# Side-chain swaps in a minibinder against Rnk

Target, the transcription elongation factor Rnk from Sphaerotilaceae: MNTLVHERQLGWLDHVRLFNLVSVPRPGTRMSEALAGHARDMLDLAEVVDPKTLPADVVTMRSRVVLSRGGERLELTLCYPDDLTDGVGRISVFSPLGMALLGARVGDSIGWRGPAGEEHTARIEALPYQPEAAGDFSR

Starting binder, 73 residues: SREDRVLRRIELAFDAFREMLANGEGPEAVESFVALVEYLADKVSRPRLEALLERLAAESPEARAAVERYRRR

Backbone model:
Amino acid sequence: MNTLVHERQLGWLDHVRLFNLVSVPRPGTRMSEALAGHARDMLDLAEVVDPKTLPADVVTMRSRVVLSRGGERLELTLCYPDDLTDGVGRISVFSPLGMALLGARVGDSIGWRGPAGEEHTARIEALPYQPEAAGDFSR
Amino acid sequence: SREDRVLRRIELAFDAFREMLANGEGPEAVESFVALVEYLADKVSRPRLEALLERLAAESPEARAAVERYRRR
């Protein structure tokens, strides 16, 4: 049994926004059925909480995350699709890496598959910015 | 117990609804709440769902409008 699935926490704003993106038809929405299904399964299993109660080491939407793999460090911001138009150091939550990051905690090792099916792993080293810890509860 | 969990999920969605309204996101708040209730509605008995929705609708005119939006679908 994978305890990370049972312990993954999401604030109620992130949860309702992501659920709406995967479930409500929108002009310009570019989400495949497979991706939407995977995301909905993750959202169904998440523990939904008051954002003010989230531990400061949980990756949330718009968090800035430091990852390490093989001695290299990578700093990314976890984004909603609308936020990707700026492009700088941003990853979509609706990507293999993004979905692996959401709800994980500092110290966790996460895994995802690359575009060619190759396996990747990384450790979450730090969370320099979490909107909830900074008091940034608005969009 | 399963129905309790579903009803709790609707209550949490309503907390998000309130916060989105406070942030000036009224249309998105209604759309998101209605979508979630529609998804969960067949996982809970009608009497229990309606009792919760009436309790939530009583909190404000905005909440009543959102509940009525759900009912029209």

The site on Rnk was mostly helical, with a hydrophobic patch formed by W12, L13, V16, F19 and V48, and polar groups supplied by H15, R17, N20, R26 and D44. The binder lay across it with its first two helices. Each variant was one swap in the incumbent, the best binder so far. All structures and outcomes here were computed predictions, with nothing measured at the bench.

1. Y39H was predicted to be a wash. On the binder's second helix, tyrosine lay against target F19 and D44 and hydrogen-bonded to D44. Histidine did the same, so one polar aromatic ring could apparently stand in for the other. The incumbent kept its tyrosine.

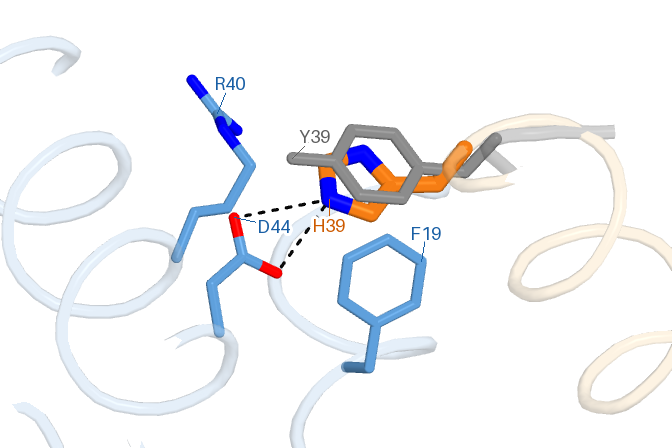
Y39H beside target F19, R40 and D44, with the old side chain gray, the new one orange and target residues blue. These views use one predicted model apiece and draw its polar contacts as dashes; only those that persist from model to model count as bonds in the text.

2. On this prediction, A35N would make binding stronger. The alanine, on the second helix, only grazed target F19, N20 and V24, whereas asparagine formed a hydrogen bond to N20. Amides can both donate and accept, and pairing one with another plausibly explained the gain. This variant became the incumbent.

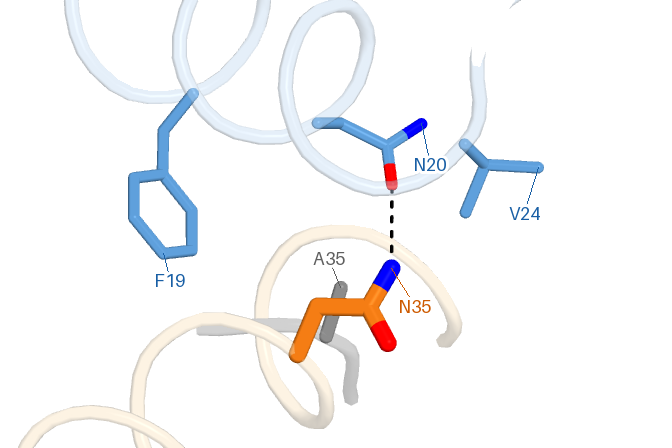
A35N with target F19, N20 and V24.

3. Scoring placed R9L far below the incumbent. From the first helix, arginine had hydrogen-bonded to the backbone of target L43, D44 and A46 while resting against V48. With leucine, the binder could not be placed reliably. Backbone carbonyls need donors, and a hydrocarbon side chain has none, which was the likely problem.

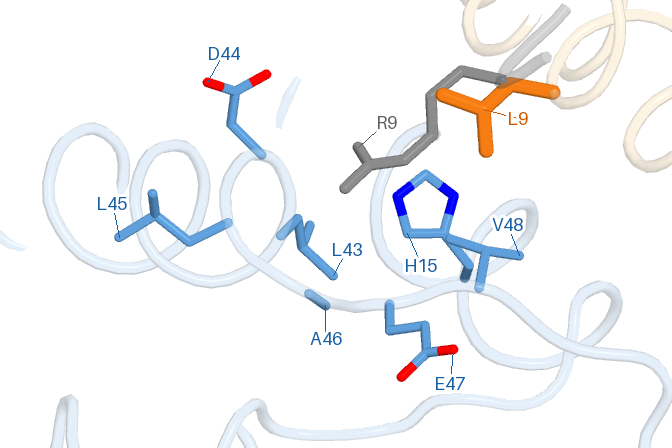
R9L with target H15 and the stretch from L43 to V48.

4. L12Y came out as a probable wash. Leucine on the first helix sat against target W12 and V48, and tyrosine kept both partners. There seemed to be room for a ring but no reward for the extra bulk, so leucine stayed.

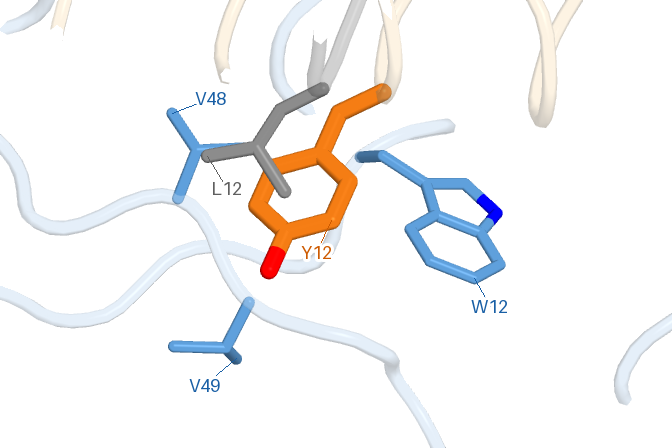
L12Y with target W12, V48 and V49.

5. E31H was predicted to weaken binding. This second-helix glutamate had formed a salt bridge with target R26 in the starting model, though in the incumbent it merely brushed target N20 and V24. Histidine brushed only N20. Such faint contacts explained little, but losing a negative charge near R26 may have mattered.

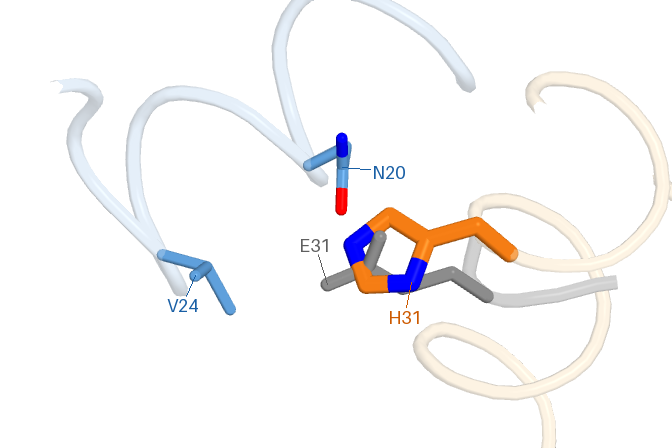
E31H with target N20 and V24.

6. The calculation put A16W well beneath the incumbent. Alanine on the first helix had nestled among target W12, L13 and V16, and with tryptophan no dependable complex emerged. An indole probably could not fit where a methyl group had let the two helices approach closely.

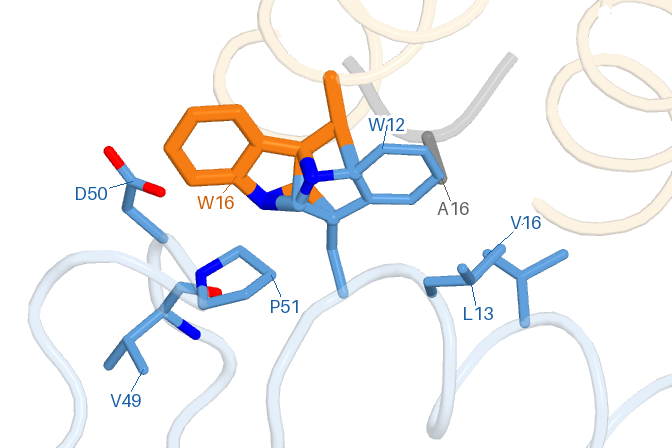
A16W with target residues including W12, L13 and V16.

7. E31L was a probable impairment, and a large one. Leucine retained a glancing contact with target N20 and lost the one with V24, too little change to account for the drop. It may have been costly both to remove the charge and to leave a greasy group in polar surroundings.

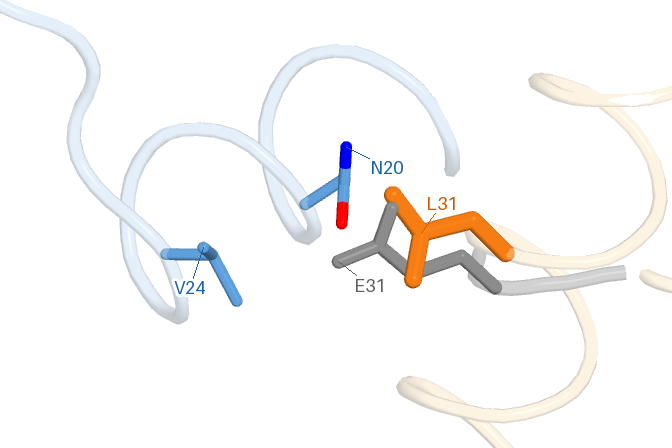
E31L with target N20 and V24.

8. As modelled, A16S would make binding much weaker. Alanine's fit against target W12, L13 and V16 gave way to an uncertain placement of the binder. Serine adds only a hydroxyl, so bulk alone was an unlikely explanation. Burying that group without a hydrogen-bond partner could have been expensive, and serine also favors a helix less.

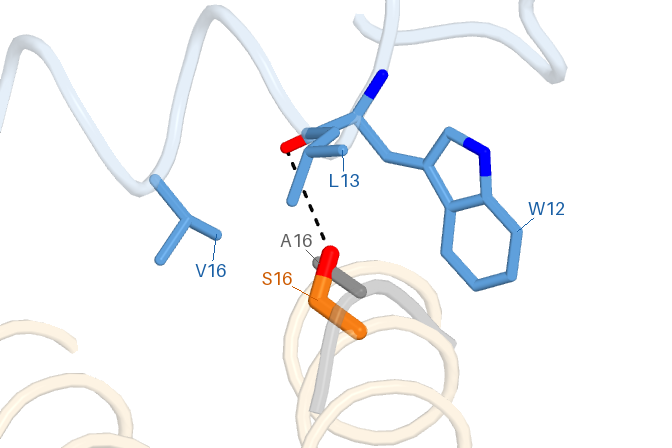
A16S with target W12, L13 and V16.

9. Y39R ranked far below the incumbent in the prediction. Tyrosine had lain against target F19, R40 and D44, with a hydrogen bond to D44, while arginine kept only F19. No salt bridge to the aspartate appeared, perhaps because target R40 repelled the new charge. Given that histidine was tolerated, the position seemed to suit a neutral, hydrogen-bonding ring.

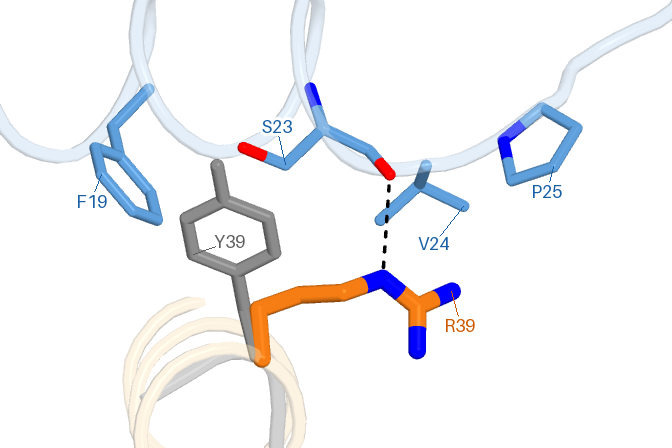
Y39R with target F19, S23, V24 and P25, the old binder superposed on the new pose.

10. A16L registered as a probable severe impairment. Where alanine had tucked against target L13, V16 and W12, leucine left no trustworthy docking arrangement. Hydrophobicity was evidently not enough. Taken with tryptophan and serine, this suggested a need for a side chain both tiny and nonpolar.

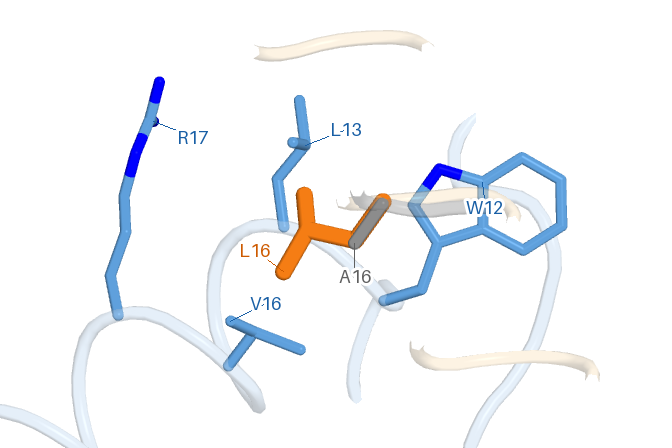
A16L superposed on the earlier design's pose, with target W12, L13, V16 and R17.

11. L36W was expected to leave binding far weaker. Leucine on the second helix had leaned on target H15 and F19, and the tryptophan variant found no convincing position on the target. Although those neighbors were aromatic, a broad, rigid indole was probably too much for the space beside them.

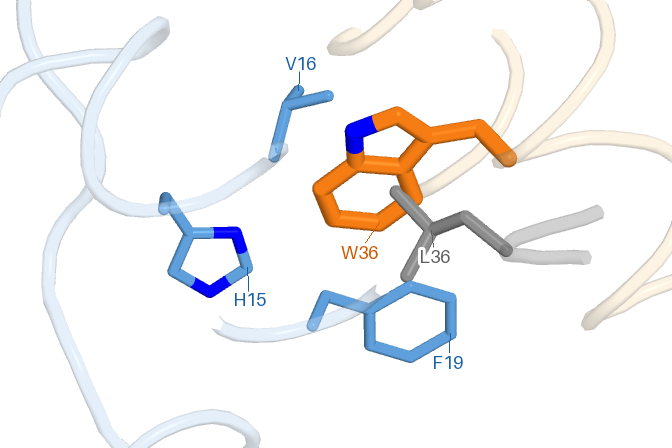
L36W with target H15, V16 and F19.

12. Scoring left A13Y a long way below the incumbent. Alanine on the first helix had scarcely reached target V16, whereas tyrosine pressed against H15 and V16 and hydrogen-bonded to H15. Binder L36 also picked up target V16. However, binder R9 lost its packing with target V48, and binder A16 parted from target L13. The ring may have won its contacts by wedging more valuable ones apart.

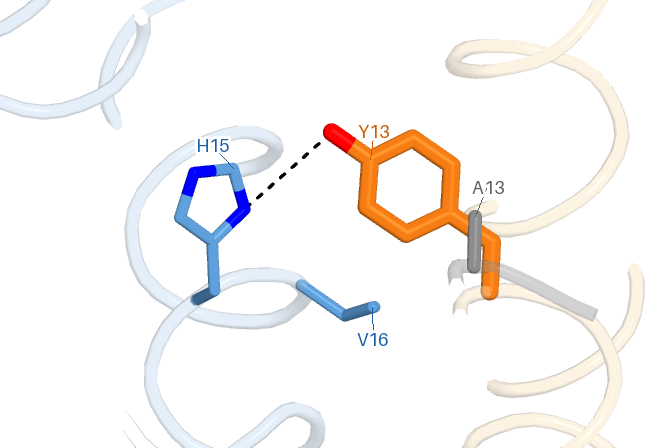
A13Y with target H15 and V16.

13. E31R was a probable impairment in the model. Glutamate had skimmed target N20 and V24, arginine skimmed only N20, and binder Y39 lost contact with target R40. With histidine, leucine and arginine all faring worse, the shared loss of negative charge near target R26 was a reasonable suspect. Glutamate stayed.

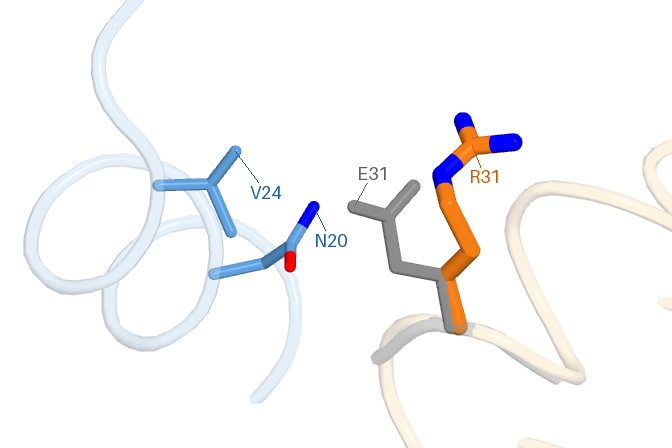
E31R with target N20 and V24.

14. By this prediction, D15A would strengthen binding. Aspartate and alanine both sat against target W12 from the first helix, but a methyl group is a more natural neighbor for a largely nonpolar ring, and alanine is the better helix former. Elsewhere, binder E19 gained a salt bridge to target K52, and binder E31 a hydrogen bond to target N20. Any of these effects could have contributed. The variant, still carrying A35N, became the incumbent.

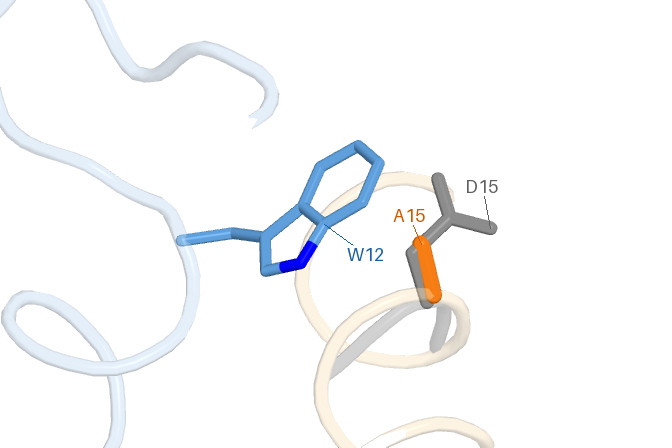
D15A with target W12.

15. The calculation placed D42P level with the incumbent. Neither residue made a consistent contact with the target from this binder loop, which apparently accommodated proline's restricted backbone. The swap was not carried forward.

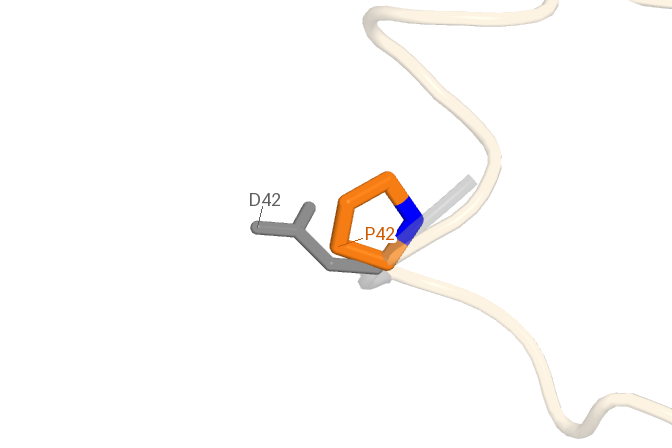
D42P, with no target residue near enough to draw.

16. E19V was predicted to be a major impairment. Glutamate on the first helix had hydrogen-bonded to target W12, lain along L13 and paired with K52. Valine, short and uncharged, managed only packing against W12. Binder N23 and S32 gained hydrogen bonds to the target's S138 backbone and N20, respectively. Meanwhile, binder R9 lost its hydrogen bond to target H15, binder E28 its salt bridge to target R139, and binder S32 its packing with target V16. Such scattered changes suggested that the glutamate had helped seat the whole binder.

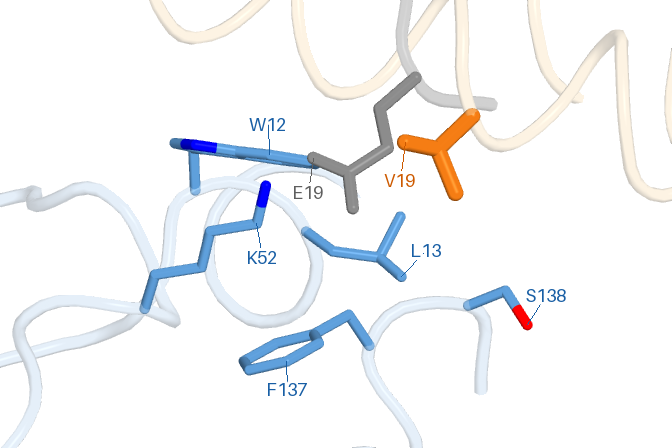
E19V with target W12, L13, K52, F137 and S138.

The best design was variant 14, which carried A35N and D15A. It ranked far above the start, and its interface was predicted with confidence.

Final sequence: SREDRVLRRIELAFAAFREMLANGEGPEAVESFVNLVEYLADKVSRPRLEALLERLAAESPEARAAVERYRRR

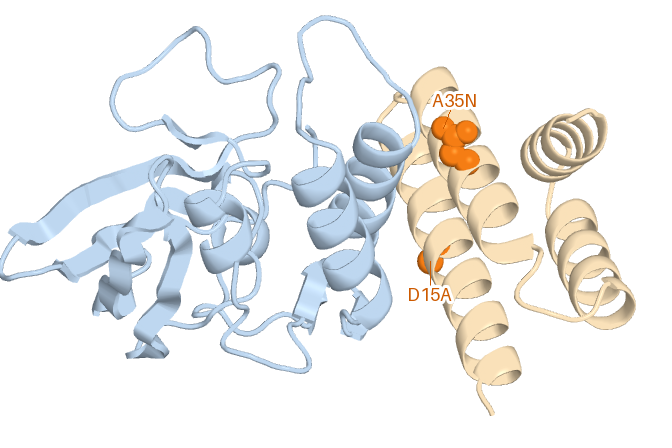
The final complex, with the target pale blue, the binder pale orange and the side chains changed by D15A and A35N as orange spheres.

On the binder's first helix, the predictions favored an arginine at 9 to donate hydrogen bonds to the target backbone around D44, an alanine at 16 to fit against target W12, L13 and V16, and a glutamate at 19 to engage target W12 and K52. Alanine was preferred to tyrosine at 13 and to aspartate at 15, while position 12 accepted leucine or tyrosine.

On the second helix, they favored glutamate at 31 near target R26, asparagine at 35 facing target N20, leucine at 36 against target H15 and F19, and a hydrogen-bonding ring at 39 beside target F19 and D44. They argued against adding bulk at binder positions 13, 16 and 36, placing even a small hydroxyl at 16, removing the charges at 9, 19 and 31, or putting arginine at 39.